A binder for a site made of strands and loops has two chemical problems to solve. Polar groups that give up water need new hydrogen-bond partners, and nonpolar side chains need to fit together without crowding. Here the target is a glyoxalase/bleomycin resistance/dioxygenase family protein from Mycolicibacterium, and the binder is a 74-residue minibinder.

Target sequence: MNSEPELLAVTIFCANVSRSITFYEALGVQFDDDLHGGVGPVVIGLHPASERWPTTRTAISLTVPDLGLVTAALDALGVPWESVEGLSGKVIRTSDPVGSRVLLAQRV

Starting binder: SLEEEIRRLRRKAKEVEKEGMKRMEEEGIVANIILIVSPGESLSESVRKIANEFEGNVYVVALDGTIRRVPKEQ

A model of the two together, with the target as the first chain:
């Protein structure tokens, strides 16, 4: 039993929701009609930005089942990425449409 | 089953998110990111790290409906 809070969901405020959907779908996230999609045990929710909800810029680290499929999808979208040296093997770095840093590693 | 429990928690998180945003909007709160967490007296280390790496206003909404602004660490 864990008495400390666990992260369950994150709301990301997007300058362009359609572009953010396309980006996170390239990472393997599947969004429902409410624009919520699972990333492991955590839910990511997309919402339009406004003065009350300014764009979200953060750092995200994910594992994906097939890093090669992700880099191919990013290439097809024209989204730049770069390889970085990781402690546990190959890691790539990219950015979401609002400038959030995204690190991706191959899930074992 | 574990799958049923995960789906239940995700549905609850969506409900809390929507109600929390409605309350924050009514109070005039500006938030750059909202973190939905399980109930607890303190924020986990991972939630604090996210808040400290993020520029802007970080709000946490717990499943019990509690809304807290996460202060930046000095």
């Amino acid at each position: 039993m864990n008495s400390e809070p666990e992260l369950l969901a994150v709301t990301i405020f997007c300058a362009n929701v359609s572009r953010s959907i396309t980006f996170y779908e390239a990472l393997g996230v599947q969004f429902d009609d409410d624009l919520h999609g699972g990333v492991g045990p955590v839910v990511i929710g997309l919402h339009p930005a406004s003065e009350r909800w300014p764009t979200t810029r953060t750092a995200i680290s994910l594992t994906v089942p097939d890093l090669g499929l992700v880099t191919a999808a990013l290439d097809a979208l024209g989204v730049p990425w770069e390889s970085v040296e990781g402690l546990s093997g190959k890691v790539i770095r990219t950015s979401d449409p609002v400038g959030s840093r995204v690190l991706l590693a191959q899930r074992v | 089953s574990l799958e049923e429990e995960i789906r239940r928690l995700r549905r609850k998180a969506k409900e809390v998110e929507k109600e929390g945003m409605k309350r924050m909007e009514e109070e005039g709160i500006v938030a750059n990111i909202i973190l939905i967490v399980s109930p607890g007296e303190s924020l986990s280390e991972s939630v604090r790290k996210i808040a400290n790496e993020f520029e802007g206003n970080v709000y946490v909404v717990a499943l019990d409906g509690t809304i807290r602004r996460v202060p930046k660490e000095q």

All structures and all gains or losses in binding are computed, and none has been checked by experiment. Each candidate is one edit to the parent, the best design so far. The first parent is the starting binder, which the prediction cannot place reliably on the target.

## Candidate 1: A31→E

A31→E, in a binder loop, comes out behind in the prediction. A methyl group becomes a longer, charged side chain. Neither version has a reliable docked position, so contacts cannot explain the loss.

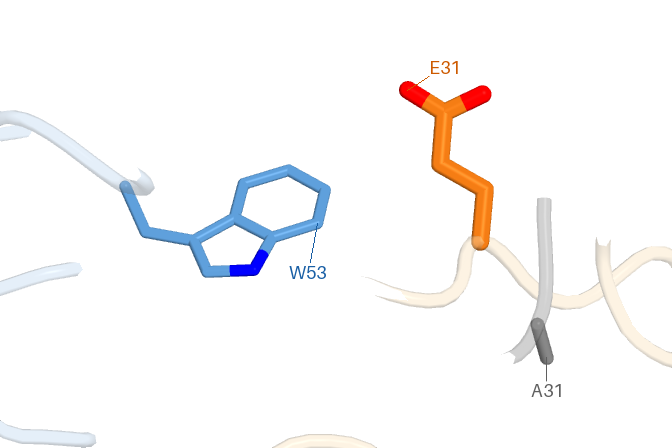
A31→E near the target's W53, with the old binder laid onto the new pose; the old side chain is gray, the new one orange and target residues blue. Throughout, dashed lines are the polar contacts of just the one model drawn; the text goes by what most predictions agree on, which may be fewer bonds.

## Candidate 2: M21→I

With M21→I in the binder's first helix, predicted binding is weaker. Isoleucine is still hydrophobic but branches next to the backbone and reaches less far. The placement remains uncertain, so no particular contact can be blamed.

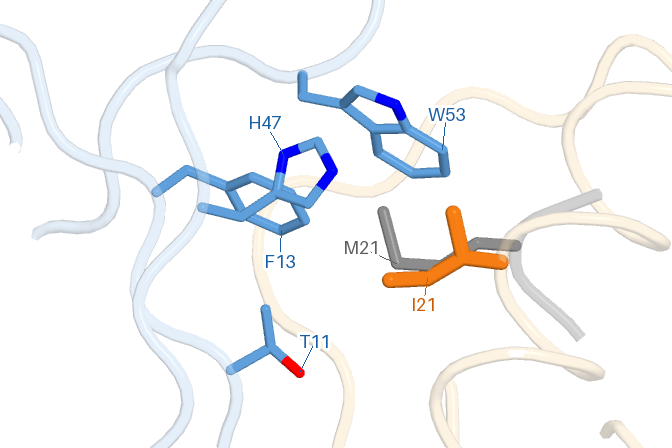
M21→I with the target's T11, F13, H47 and W53.

## Candidate 3: E17→Y

E17→Y, one turn earlier on that helix, also falls behind in the prediction. It trades a carboxylate for a bulky phenol. Again there is no trustworthy complex from which to read a cause, and the starting binder remains the parent.

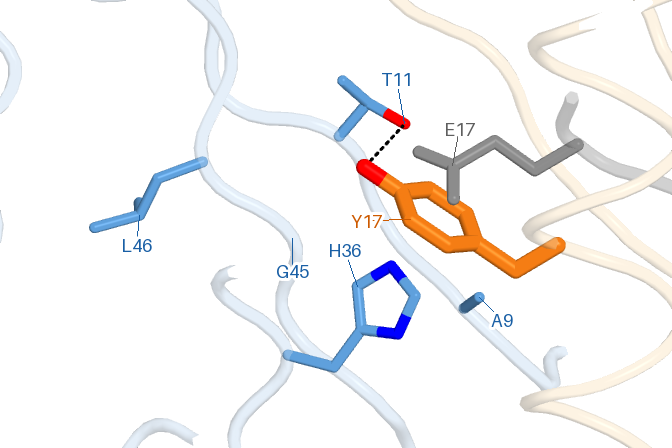
E17→Y with the target's A9, T11, H36, G45 and L46.

## Candidate 4: P39→E

Predicted binding is stronger with P39→E, in the loop after the binder's first strand. The binder now has a credible position on the target, yet E39 makes no consistent contact there, so contacts do not explain the gain. Removing proline's ring frees the backbone and restores an amide hydrogen, which may help the neighbouring strand settle. This candidate becomes the parent.

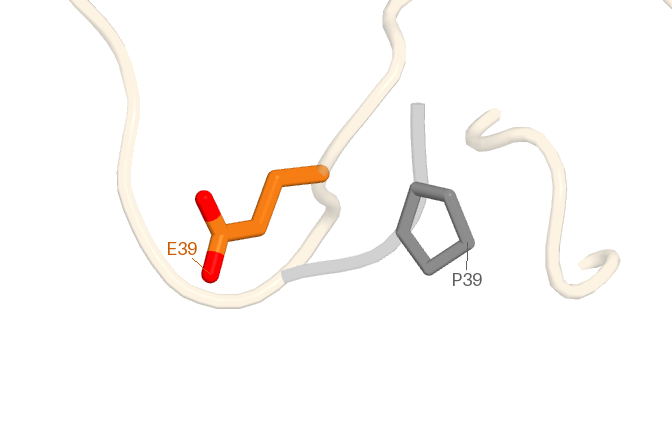
P39→E, with no target residue close enough to be drawn.

## Candidate 5: I34→L

I34→L, in the binder's first strand, weakens predicted binding. In the parent, I34 makes a backbone-to-backbone hydrogen bond with the target's T11 and rests against its F13 and W53. With leucine, the docking becomes uncertain. The two side chains are isomers, so shape probably matters: isoleucine's early branch favors a strand and may fit the rings better.

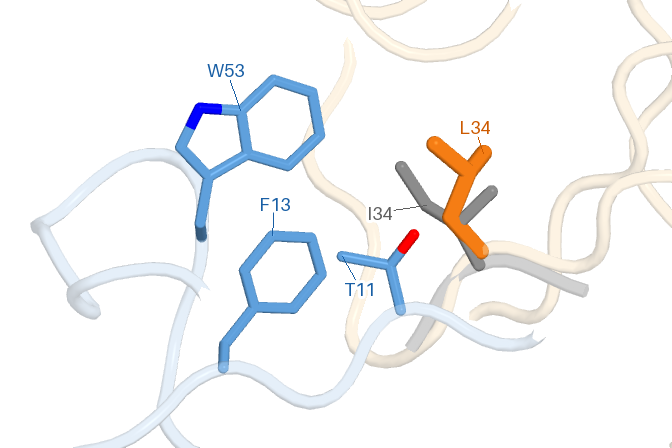
I34→L with the target's T11, F13 and W53.

## Candidate 6: M21→Y

M21→Y comes out far behind in the prediction. The parent's M21 nestles among three target rings, F13, H47 and W53, while the tyrosine version has no dependable placement. An aromatic residue might seem a natural partner for them, but a rigid ring probably cannot follow the space as a flexible methionine does.

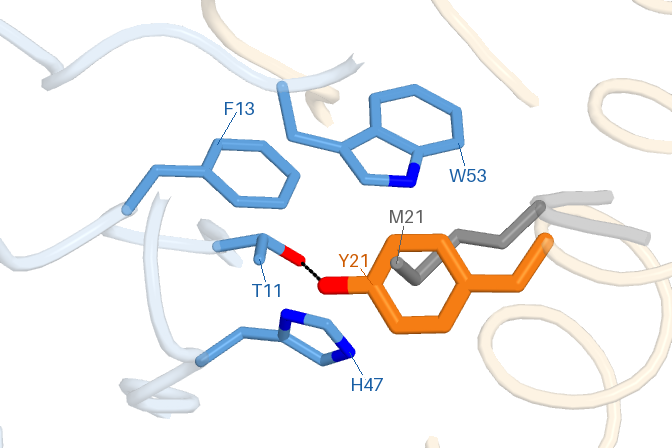
M21→Y with the target's T11, F13, H47 and W53.

## Candidate 7: I33→M

I33→M, in the binder's first strand, comes out ahead in the prediction. Both residues lie against the target's V10 and T56, and elsewhere the binder's E25 gains a hydrogen bond involving backbone with the target's R52. Methionine may allow a small, useful adjustment of the interface, though its own unchanged partners give no clear reason. The new parent carries E39 and M33.

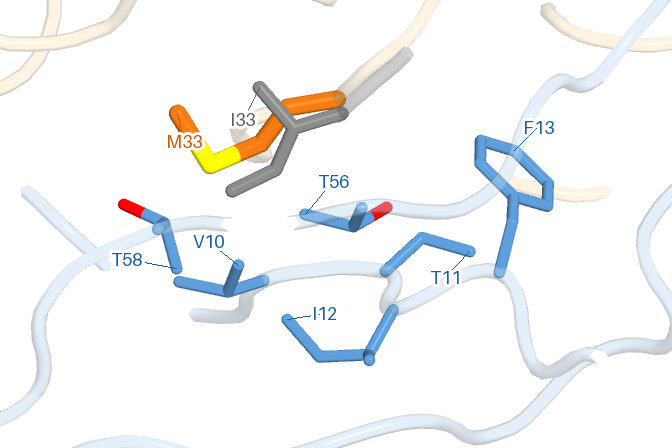
I33→M with the target's V10, T11, I12, F13, T56 and T58.

## Candidate 8: M21→F

Predicted binding is much weaker with M21→F. Methionine's contacts with the target's F13, H47 and W53 again give way to uncertain docking. Phenylalanine lacks tyrosine's hydroxyl and still fares badly, which points to the ring itself as the likely problem.

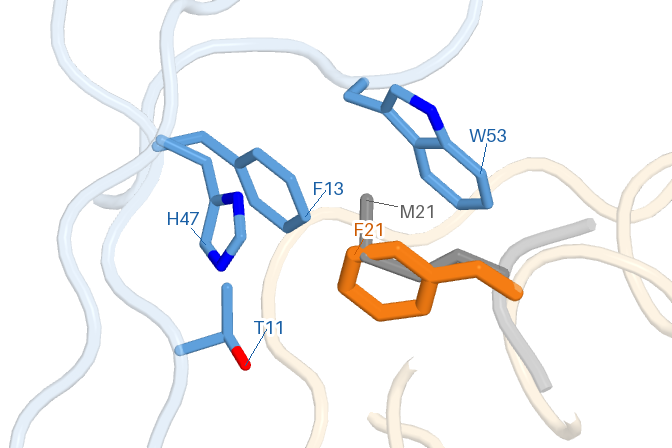
M21→F with the target's T11, F13, H47 and W53.

## Candidate 9: S38→T

S38→T, just past the binder's first strand, leaves predicted binding about the same. Both residues pair their backbone with that of the target's E6 and touch its L8. Threonine loses serine's hydrogen bond to the backbone of the target's P5 but adds packing against E6, perhaps an even trade. The parent keeps serine.

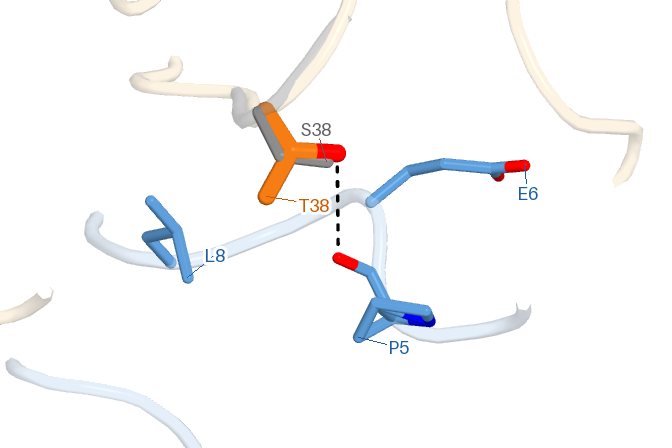
S38→T with the target's P5, E6 and L8.

## Candidate 10: A31→Q

A31→Q falls far behind in the prediction. In the parent, A31 sits against the target's W53 and forms a backbone-to-backbone hydrogen bond with its R52. The glutamine version cannot be placed reliably. Glutamine is neutral, so charge alone is unlikely to explain the earlier loss with glutamate.

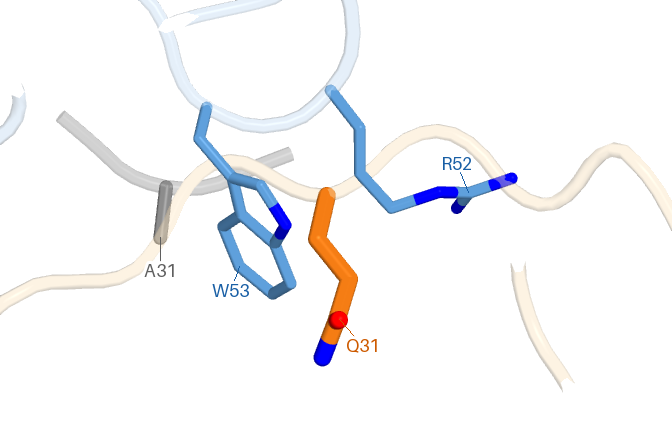
A31→Q near the target's R52 and W53, with the variant laid onto the parent's pose.

## Candidate 11: A31→M

A31→M also makes predicted binding much weaker. Alanine's close approach to the target's R52 and W53 is replaced by an uncertain placement. Charged, polar and hydrophobic substitutes have now all lost, and all are larger than alanine. The simplest inference is that the backbones meet too closely here to leave room for a long side chain.

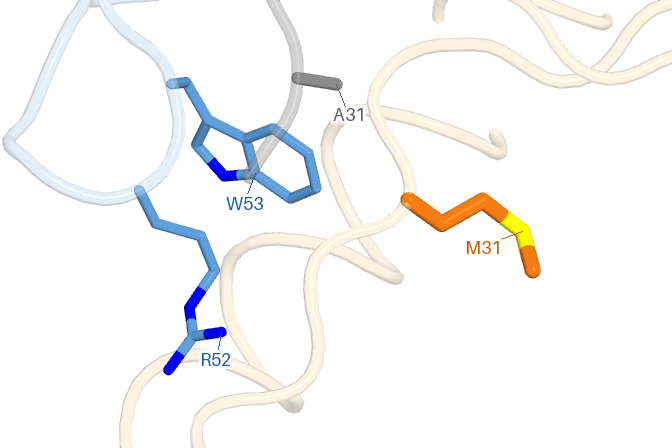
A31→M near the target's R52 and W53, with the variant laid onto the parent's pose.

## Candidate 12: F54→A

F54→A, in the loop after the binder's second helix, comes out far ahead in the prediction. Phenylalanine touches the target's T56, R57 and T58, whereas alanine touches only T58. Elsewhere the binder's M33 loses contact with the target's V10, but the binder's K14, E17 and V47 gain packing against the target's D34, H36 and L7, respectively.

The ring may have been propping the proteins apart at a polar loop, so that removing it lets distant parts meet. A residue can make several contacts and still be a burden. A54 joins E39 and M33 in the parent.

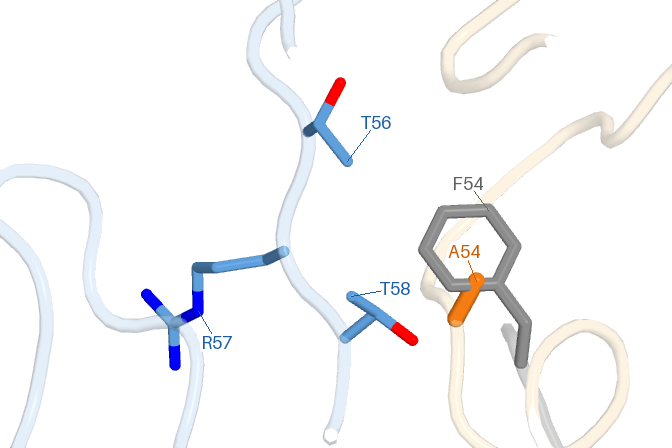
F54→A with the target's T56, R57 and T58.

## Candidate 13: R10→K

With R10→K in the binder's first helix, the prediction hardly moves. Lysine keeps the positive charge and the contact with the target's V43, adding packing against its P41 and a hydrogen bond to its G40 backbone. Meanwhile, packing is lost between the binder's K14 and the target's D34, and between the binder's E39 and the target's P5. These changes may cancel, and R10 stays.

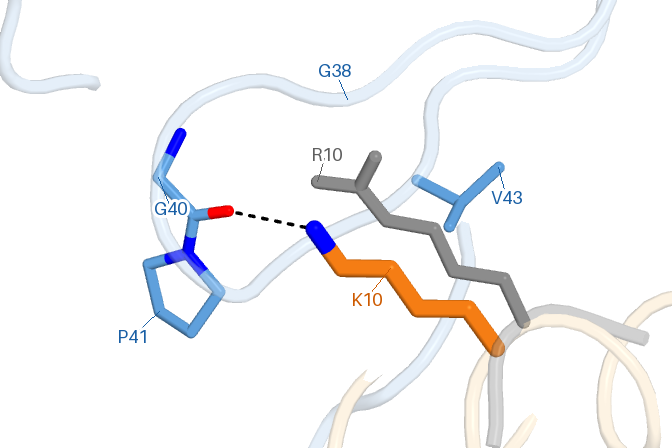
R10→K with the target's G38, G40, P41 and V43.

## Candidate 14: L43→I

L43→I, in a binder loop, finishes level with the parent in the prediction. Leucine only grazes the target's P5, and isoleucine has no consistent partner. The binder's E17 and V47 also lose packing against the target's H36 and L7, at no evident cost. Position 43 appears peripheral, and the edit is not kept.

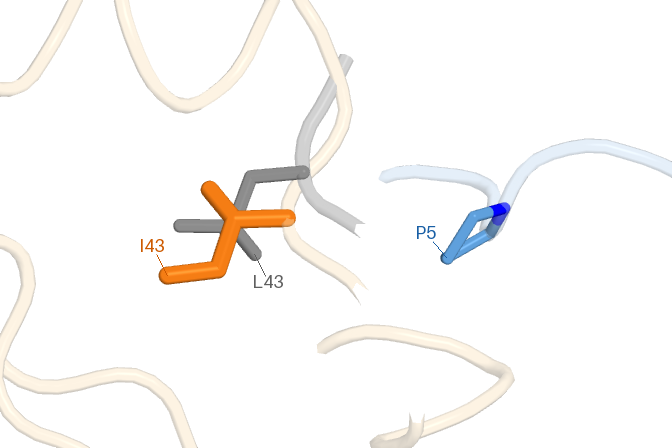
L43→I with the target's P5.

## Candidate 15: E55→L

Predicted binding is essentially unchanged by E55→L, in the loop following the binder's second helix. Leucine gives up the salt bridge to the target's R57 but preserves the packing and the backbone-to-backbone hydrogen bond with it. The charge pair seems to add little, perhaps because water competes for both partners. The parent retains E55.

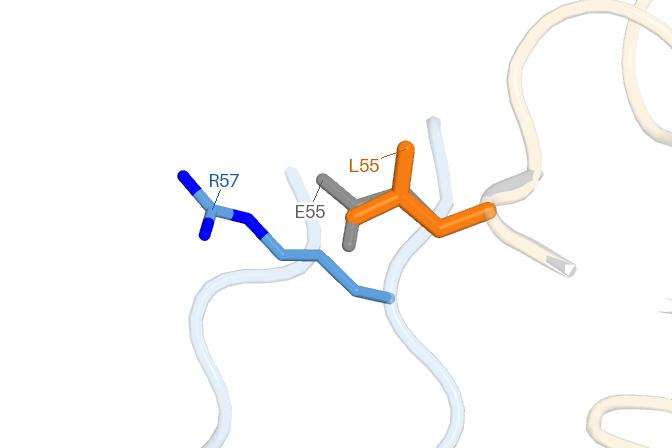
E55→L with the target's R57.

## Candidate 16: E39→V

E39→V makes little difference to predicted binding and is not adopted. In this parent E39 touches the target's P5, while valine has no lasting contact. The binder's S38 shifts a hydrogen bond from the target's E6 backbone to that of P5, and the binder's S44 and V47 gain contacts with E6. The binder's I34 and V37 lose packing against the target's W53 and L7. Since valine serves about as well as glutamate, the earlier gain here probably owes more to losing proline than to adding charge.

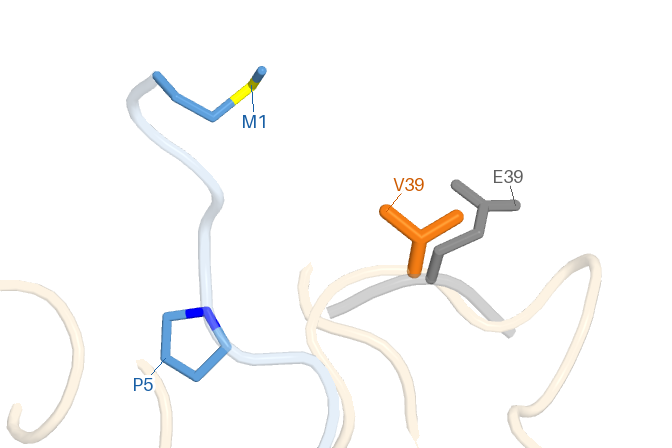
E39→V with the target's M1 and P5.

## Candidate 17: E53→K

E53→K reverses a charge on the binder's second helix, and predicted binding stays about level. The salt bridge to the target's R101 disappears, while packing against its A59 remains. Other contacts reshuffle: for example, the binder's S44 gains hydrogen bonds to the target's E6 as the binder's S38 loses one. This salt bridge also looks dispensable, and the parent is unchanged.

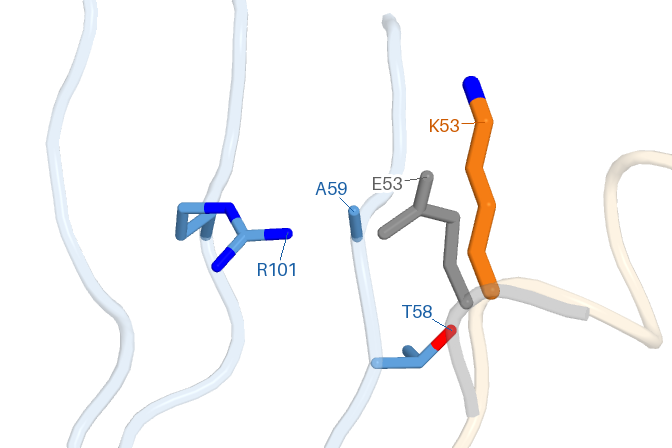
E53→K with the target's T58, A59 and R101.

## Candidate 18: M21→S

M21→S comes out behind in the prediction. Serine only brushes the target's W53, where methionine reaches F13, H47 and W53. Along the same helix, the binder's K14 loses its salt bridge and packing with the target's D34, and the binder's E17 loses packing against the target's T11. A new hydrogen bond between the binder's A54 and the target's T58 does not compensate. With isoleucine and both aromatics also behind, this position seems to need reach and flexibility together.

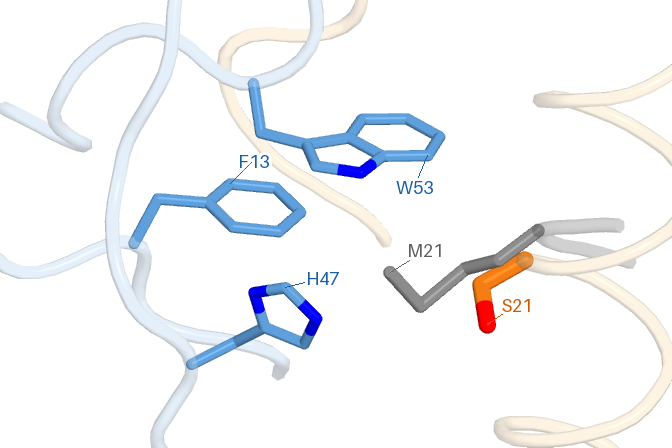
M21→S with the target's F13, H47 and W53.

## What this target wants from a binder

The best design is candidate 12, which carries P39→E, I33→M and F54→A. Its predicted binding is much stronger than that of the start, and its interface is modelled with confidence.

Final binder: SLEEEIRRLRRKAKEVEKEGMKRMEEEGIVANMILIVSEGESLSESVRKIANEAEGNVYVVALDGTIRRVPKEQ

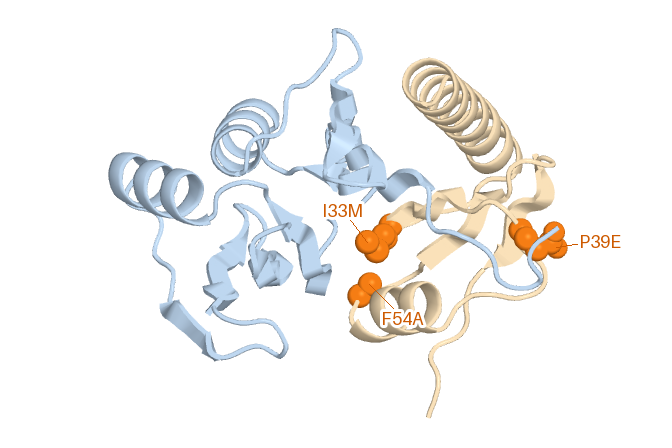
The final complex, with the target pale blue, the binder pale orange and side chains that differ from the start as orange spheres.

The predictions favor a binder that pairs its backbone with the target's. The binder's I34, I36 and S38 hydrogen-bond along the target stretch from E6 to T11, while the binder's A31 and E55 pair with the target's R52 and R57. Hydrophobic side chains support this pairing, including the binder's L35, V37 and V47 against the target's L7.

The most selective region tested surrounds the target's F13, H47 and W53. There the predictions favor flexible methionine at binder position 21, isoleucine over leucine at 34, and small alanine at 31. Beside the target's T56 to T58, they favor methionine over isoleucine at binder position 33 and alanine over phenylalanine at 54.

On the binder's first helix, K14 forms salt bridges with the target's D32 and D34, and E17 hydrogen-bonds to its T11 and H36, though the value of these bonds is not isolated. Binder positions 10, 38, 43, 53 and 55 each tolerate the one substitute tried. The predictions disfavor proline at binder position 39, long side chains at 31, an aromatic ring at 17, 21 or 54, and a short or early-branching side chain at 21.